# Minibinder design against a UrcA family protein

The target is a UrcA family protein from Alphaproteobacteria.

Target sequence: MFRTLLASVAAVGFAGSAFAGTVFTAELESPVTKAEKIVAAKVLWNCEDTTCTAEMSRKTATVRTCKKVVKKIGKVSEFASASGALSAEELEVCNEAAK

Starting binder sequence: SDDDDNFVDPRIKRLYRKYYPPIYRRVYRRYVRKNGDGSSEEAREAIKDEVDDELYKIIEKILKRS

Here is the predicted structure of the unmutated complex.
Amino acid sequence: MFRTLLASVAAVGFAGSAFAGTVFTAELESPVTKAEKIVAAKVLWNCEDTTCTAEMSRKTATVRTCKKVVKKIGKVSEFASASGALSAEELEVCNEAAK
Amino acid sequence: SDDDDNFVDPRIKRLYRKYYPPIYRRVYRRYVRKNGDGSSEEAREAIKDEVDDELYKIIEKILKRS
């Protein structure tokens, strides 16, 4: 019952975080050229290949937060936290904010 | 659903709060000059987005310098 796990990969390694945030994952439509740190939605995103991760004090992925992220990192095929992922319809609305 | 609760990194929080007021004032004045109004919901969201955009560039530069 108490299995609030993100998709399993990078979330396993976040134990080094001293900030106790909720992990958010954004999957990019186009990979970054090189591993990159980007500030968006008031948090630091670590982007590598097609996967960007960050920790936020909020728990729920929302279209509003997603829009702030895609303005900086580009369109995403997924935007999620442990509490849930945006639906396909929500992703379409979010991606309208991307350049 | 307040984005002010996103902060986890105290360095980012401190820098955001330090530079927010002067950047907000500059962006607000620029927005009103261009659009005639700064108090509607649409205006407030647009101003907030521009402020965040400028702030994040500054914070990124500061964090990358170390």
């Amino acid at each position: 019952m108490f299995r609030t796990l993100l998709a399993s990969v990078a979330a396993v390694g976040f134990a080094g975080s001293a900030f106790a945030g909720t992990v958010f994952t954004a999957e990019l439509e186009s990979p970054v050229t090189k591993a990159e740190k980007i500030v968006a939605a008031k948090v630091l995103w670590n982007c590598e290949d097609t996967t960007c991760t960050a920790e936020m004090s909020r728990k729920t992925a929302t279209v509003r937060t997603c829009k702030k992220v895609v303005k900086k990192i580009g369109k995403v095929s997924e935007f999620a936290s442990a509490s849930g992922a945006l639906s396909a319809e929500e992703l379409e609305v979010c991606n309208e904010a991307a350049k | 659903s307040d984005d002010d609760d996103n902060f986890v990194d105290p360095r980012i929080k401190r820098l955001y709060r330090k530079y927010y007021p002067p950047i907000y004032r500059r962006v607000y004045r620029r927005y009103v000059r261009k659009n005639g109004d700064g108090s509607s919901e649409e205006a407030r969201e647009a101003i907030k987005d521009e402020v965040d955009d400028e702030l994040y560039k500054i914070i990124e530069k500061i964090l990358k310098r170390s």

All structures and binding outcomes here are computed by a structure prediction model, and none has been measured in an experiment.

## The binder's helices and N-terminal loop

The first mutant, P10Q/I59A, is a predicted loss. It replaces a rigid proline in binder helix 1 and shortens a hydrophobic side chain in helix 2. Neither it nor the starting design docks reliably, so contacts cannot explain the difference. The starting design remains the parent sequence, the best so far and the basis for the next mutant.

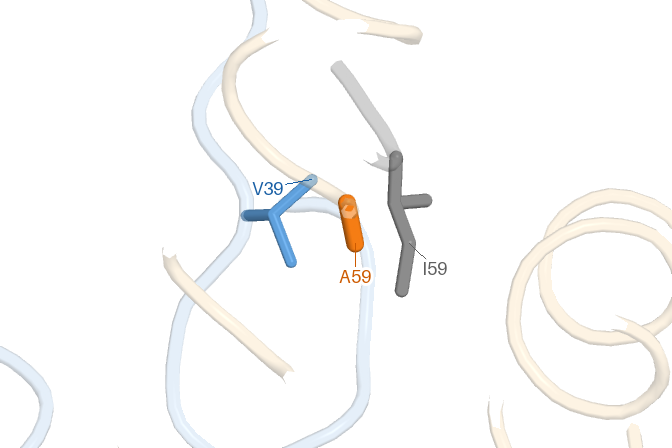
I59A near target V39, with the old side chain in gray, the new one in orange and target residues in blue. Dashes in these pictures mark polar contacts in a single prediction; only those that persist from model to model count as bonds in the text.

F7D/K48D is disfavored by the calculation. Aspartates replace an aromatic residue in the binder's loop and a lysine in helix 2, and the added negative charge does not produce a dependable binding mode.

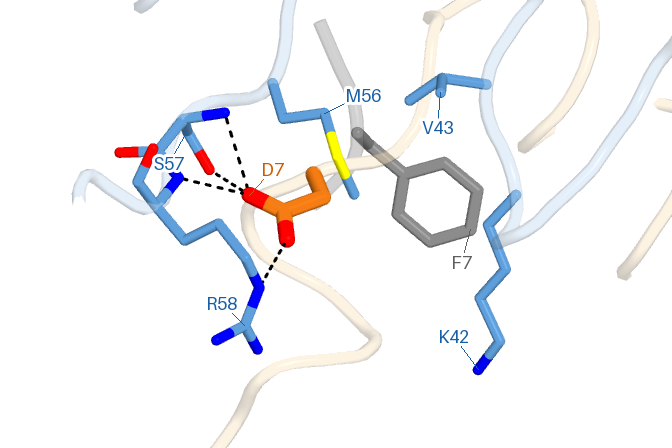
F7D with target K42, V43, M56, S57 and R58.

For F7W/E60V, the predicted effect is negative. The loop gains a larger ring and helix 2 loses a carboxylate, while the binder's placement stays uncertain.

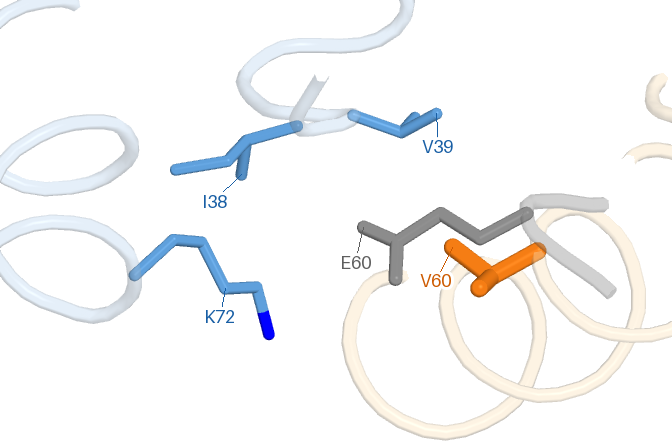
E60V with target I38, V39 and K72.

D2E/D5M/Y56W is expected to reduce affinity. It alters two loop aspartates and enlarges an aromatic side chain on helix 2, with no trustworthy complex to interpret.

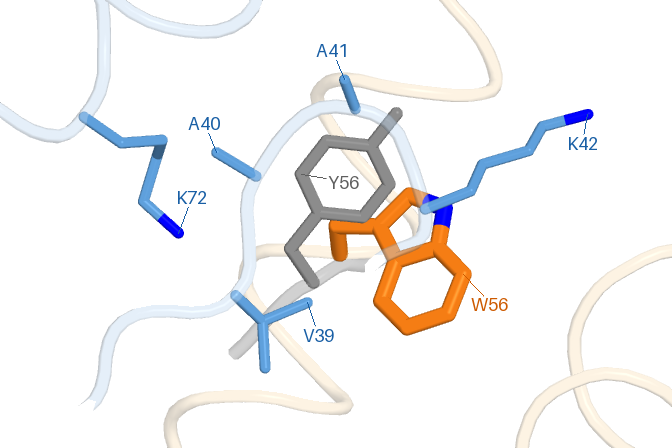
Y56W with target V39 to K42 and K72.

Y16F/I59A/K64I is predicted to be harmful. Helix 1 loses a hydroxyl, and helix 2 loses some bulk and a positive charge. The model still cannot settle the binder on the target.

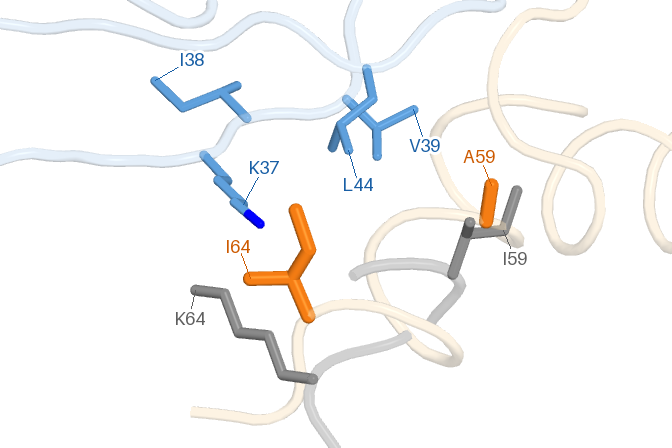
K64I and I59A with target K37, I38, V39 and L44.

The calculation disfavors D3Q/D9F. Removing these two acidic loop side chains leaves the docking unresolved, and the parent sequence stays as it is.

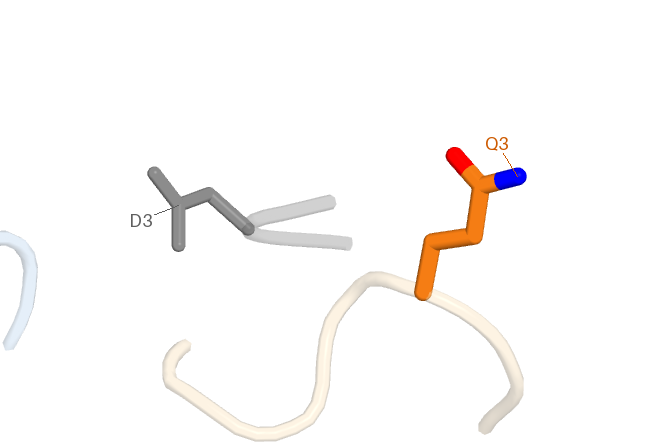
D3Q, with the old binder laid onto the new pose and no target residue close enough to draw.

D3E/D53V/Y56D is a large predicted gain and becomes the parent sequence. The binder now has a well-defined position. Its D56, on helix 2, lies against target V39 and A40 and hydrogen-bonds to the backbone of target A41 and K42. Binder V53 only grazes target K71, and E3 makes no lasting contact.

The contacts point to D56 as the likeliest cause, although no mutant isolates it. A short carboxylate can accept hydrogen bonds from the backbone NH groups of a loop, a role that suits tyrosine and tryptophan poorly.

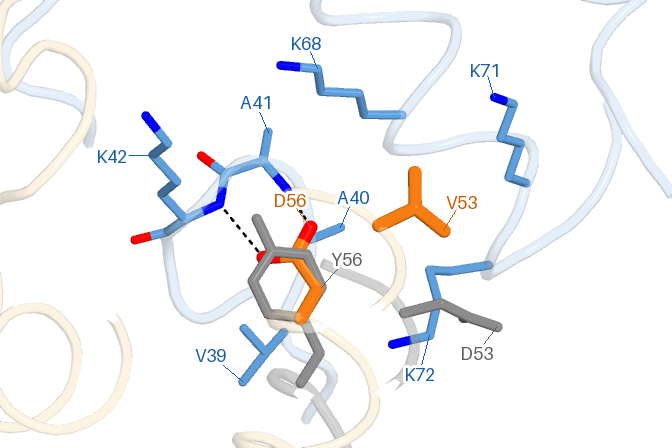
Y56D and D53V with target V39 to K42, K68, K71 and K72.

## The target strand from E36 to A40 and its neighbors

I59L/K64R is strongly disfavored by the calculation. In the parent sequence, binder I59 rests on target V39 and binder K64 forms a salt bridge with target E36. The mutant has no reliable placement, even though both changes keep their chemical class. Side-chain shape may matter along this strand, but the two effects cannot be separated.

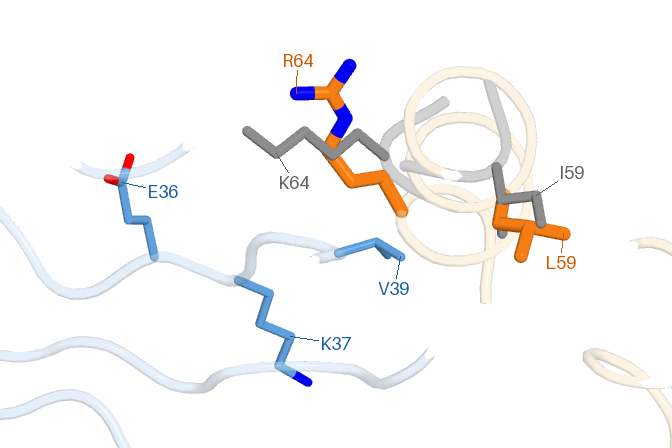
K64R and I59L with target E36, K37 and V39.

D5E/I12V/Y16M is expected to reduce affinity sharply. On binder helix 1, I12 packs against target V43 and Y16 against target K42, while loop residue D5 brushes target K42, S57 and R58. After the changes, the docking becomes uncertain. A shorter side chain at 12 and a flexible one in place of the ring at 16 plausibly weaken the packing.

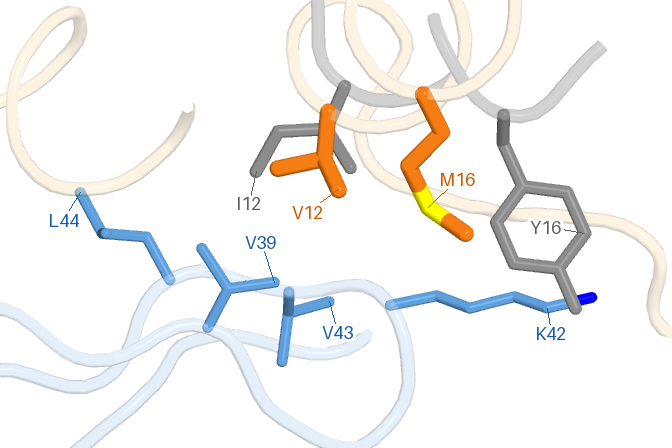
I12V and Y16M with target V39, K42, V43 and L44.

## The binder's loop beside target M56 to R58

The predicted effect of N6T/E60I is strongly negative. Binder N6 hydrogen-bonds to the target's A41 backbone, S57 and R58, and packs against M56. Binder E60 lies on target I38 and V39, hydrogen-bonds to the V39 backbone and forms a salt bridge with K72. Isoleucine can make neither of those polar interactions, and threonine lacks asparagine's amide. With both sites altered, no convincing complex remains.

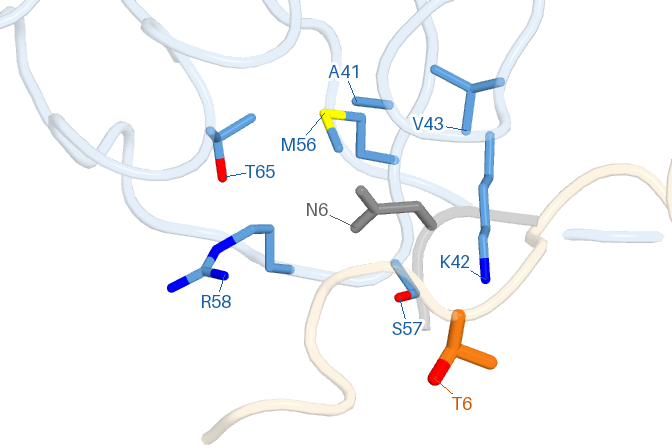
N6T with target A41, K42, V43 and M56 to R58.

N6I/F7T/V8K is a predicted loss. Binder I6 keeps the main-chain hydrogen bonds to target S57 and packs on V43 and M56, but loses the bonds to A41 and R58. Binder T7 touches target V43, giving up F7's packing on K42 and its bond to S57. Binder K8 just reaches target S57, whereas V8 covers E55, M56 and S57.

The loop appears to attach partly through its backbone, with the original side chains improving the fit. Because the complex survives without N6, the loss of E60 may have mattered more in the previous mutant.

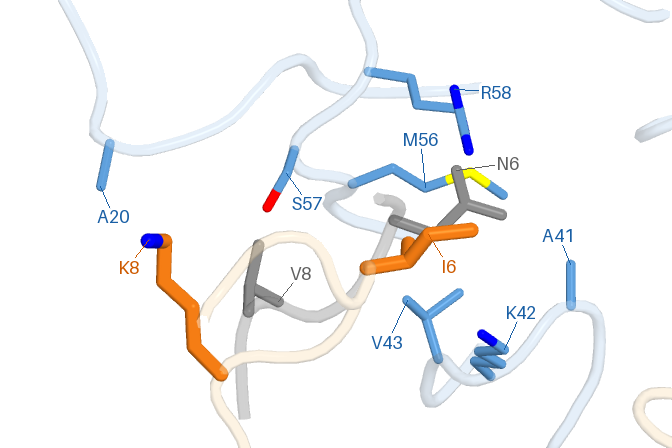
N6I and V8K with target A41 to V43 and M56 to R58.

## Helix 2 between the target's strand and helix

K48E/I59V is favored by the calculation, and both changes are carried forward. Binder K48 has no steady partner, whereas E48 comes just within reach of target R64. Binder V59 touches target V39 more lightly than I59 does. Elsewhere, binder V53 settles against target K71, and binder N6 loses its hydrogen bond to target R58.

The charge reversal may suit the target's basic helix. Close packing from position 59 seems dispensable, at least in this combination.

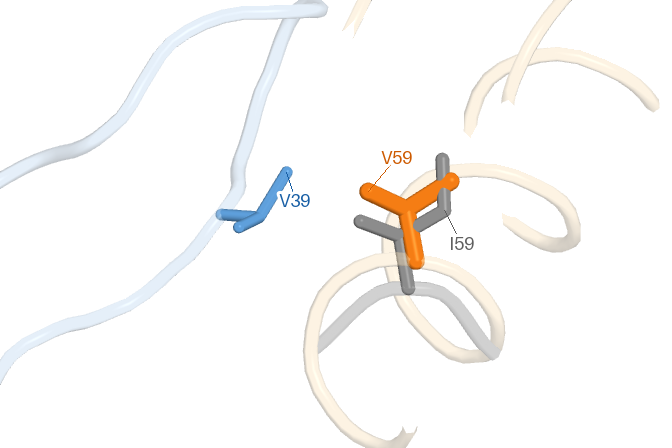
I59V beside target V39.

V53L/E60K is predicted to be very harmful. In the parent sequence, binder V53 packs against target K71 and E60 links the target's V39 backbone to K72, but the mutant cannot be placed with confidence. Lysine at 60 would face target K72 with a like charge and could not accept the backbone hydrogen bond. The larger leucine may also contribute.

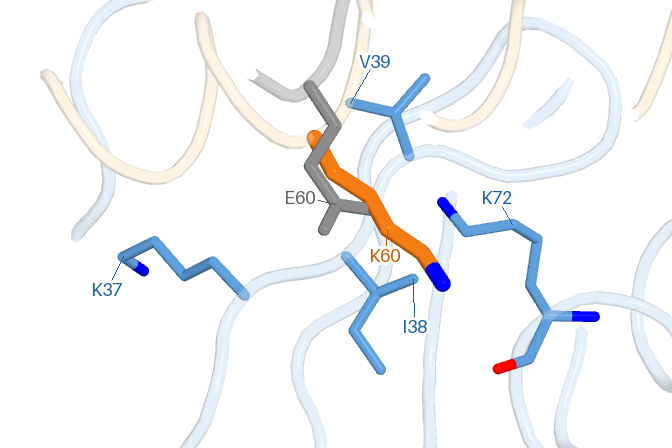
E60K laid onto the parent sequence's pose, with target K37, I38, V39 and K72.

Y28R/R65A is expected to enhance affinity and joins the parent sequence. Neither position, in binder helix 1 and helix 2 respectively, holds a contact with the target before or after. Binder D49 does gain packing against target R64, but direct contacts do not explain the result.

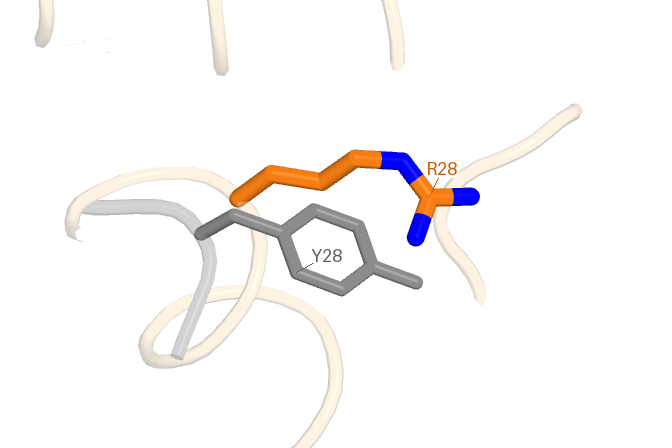
Y28R, with no target residue close enough to draw.

For D49P/K57I/K64R, the predicted effect is negative. Binder D49 forms salt bridges with target R64 and K68, whereas P49 loses them and only skims K71. Proline may also distort helix 2. Binder I57 packs against target K72, which K57 hardly reaches. The binder's new R64 lightly touches target K37, losing the lysine's salt bridge to E36 and hydrogen bond to the K37 backbone.

Elsewhere, binder D52 loses its salt bridge to target K42, and N6 its packing on target K42 and R58. Binder D4 gains a salt bridge to target K68 and N6 regains its bond to R58, which apparently does not compensate.

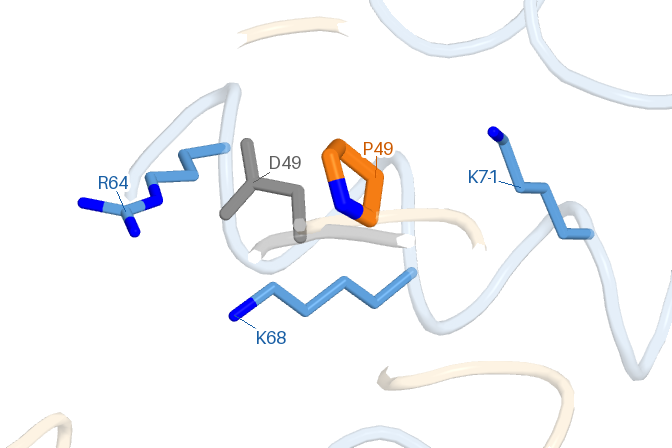
D49P with target R64, K68 and K71.

The calculation goes against P10L/E60D. Binder position 10 has no stable contact with either side chain. D60 keeps the hydrogen bond and packing at target V39 and the salt bridge to K72, but no longer packs on I38. Binder V59 gains packing on target V39, while F7 loses its bond to target S57 and V8 its packing there.

The carboxylate seems enough to preserve the binding mode. The loss could come from its shorter reach, or from loosening the loop by removing the nearby proline.

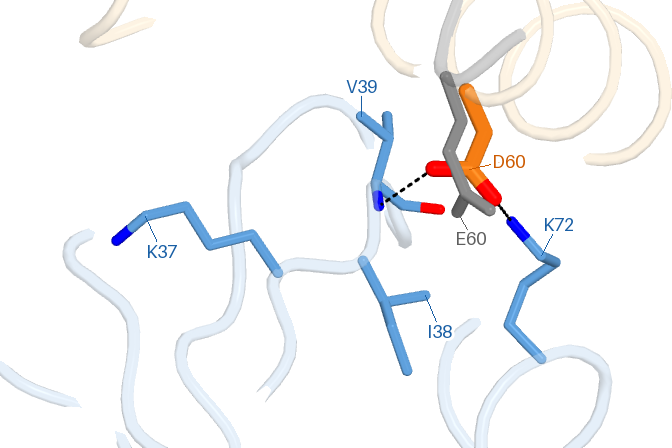
E60D with target K37, I38, V39 and K72.

D49W/D56V gives a large predicted loss. It removes the carboxylate that pairs with target R64 and K68 and the one that binds the target's A41 and K42 backbone, and the defined docking disappears. The earlier mutant lacking D49 still docks, which suggests that D56 is the more important, though the bulky tryptophan could also interfere.

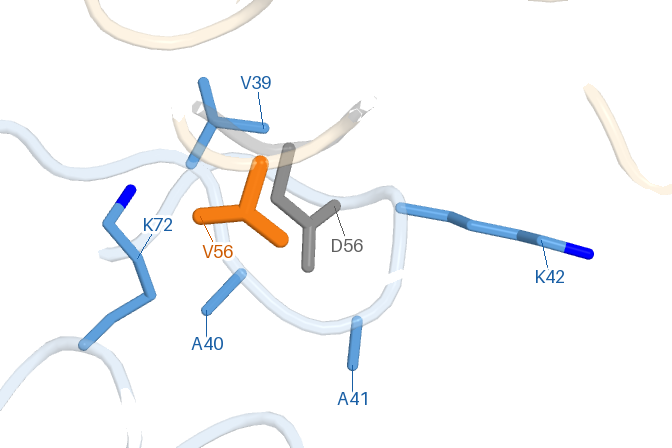
D56V laid onto the parent sequence's pose, with target V39 to K42 and K72.

## The contacts around target A41 and K72

N6S/E60M is heavily disfavored by the calculation. Serine is shorter than binder N6, which reaches the target's A41 backbone and packs on K42, M56 and R58. Methionine has roughly the length of binder E60 but cannot replace its polar bonds to target V39 and K72. The binder's position becomes uncertain, as in every mutant without an acid at 60, though each of those carries another change too.

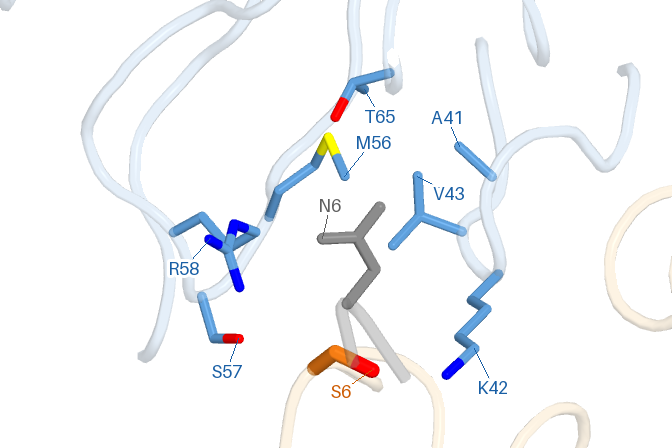
N6S with target A41, K42, V43 and M56 to R58.

K13E/K57D is predicted to be helpful, and both changes are kept. Binder D57 packs against target K72 and forms a salt bridge with it, where K57 makes only a glancing contact. Position 13, in helix 1, stays out of steady contact, and binder N6 loses its packing on target K42. Replacing a like charge with an opposite one beside K72 is the most direct explanation, although E13 may help through overall charge.

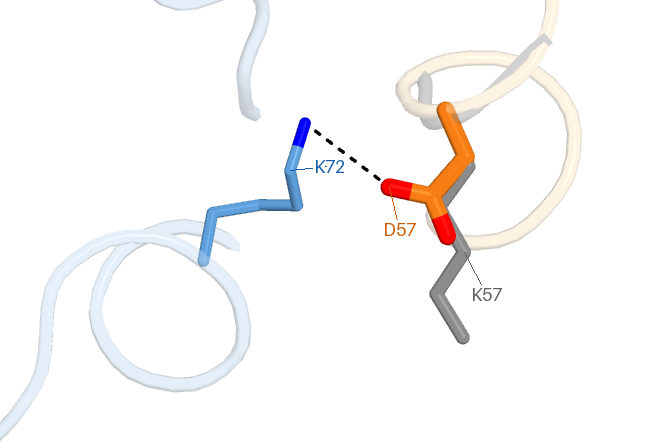
K57D beside target K72.

## The whole interface

This last mutant is the best design overall. It carries D3E/K13E/Y28R/K48E/D53V/Y56D/K57D/I59V/R65A, has a confidently modelled interface and is a large predicted gain over the start.

Final binder sequence: SDEDDNFVDPRIERLYRKYYPPIYRRVRRRYVRKNGDGSSEEAREAIEDEVDVELDDIVEKILKAS

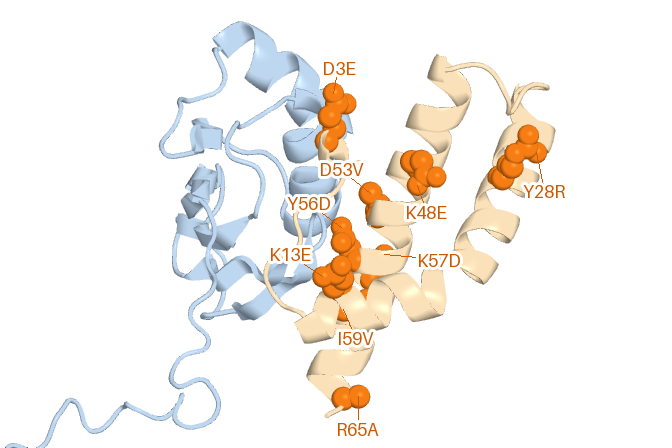
The final complex, with the target in pale blue, the binder in pale orange and side chains that differ from the start as orange spheres.

The predictions favor an acidic face on binder helix 2. At its center, D56 binds the target's A41 and K42 backbone, and E60 links the V39 backbone to K72. Around them, D49 pairs with target R64 and K68, D52 with K42 and K68, and D57 with K72. Binder V53 adds compact packing against target K68 and K71. The favored charge reverses at the helix end, where binder K64 meets target E36 and the K37 backbone.

On the binder's loop, the predictions favor main-chain bonding to target S57, with the amide of N6 beside A41 and R58, the ring of F7 on K42, and the small hydrophobic V8 against F19 and E55 to S57. Helix 1 supplies hydrophobic I12 against target V43 and aromatic Y16 against K42.

The changes to avoid are non-acidic residues at binder 56 or 60, proline or tryptophan at 49, and positive charge facing the target's basic helix. Even the conservative I12V, E60D and K64R appear only in disfavored mutants. Every mutant combines changes, so these preferences are inferences, best supported at positions 56 and 60.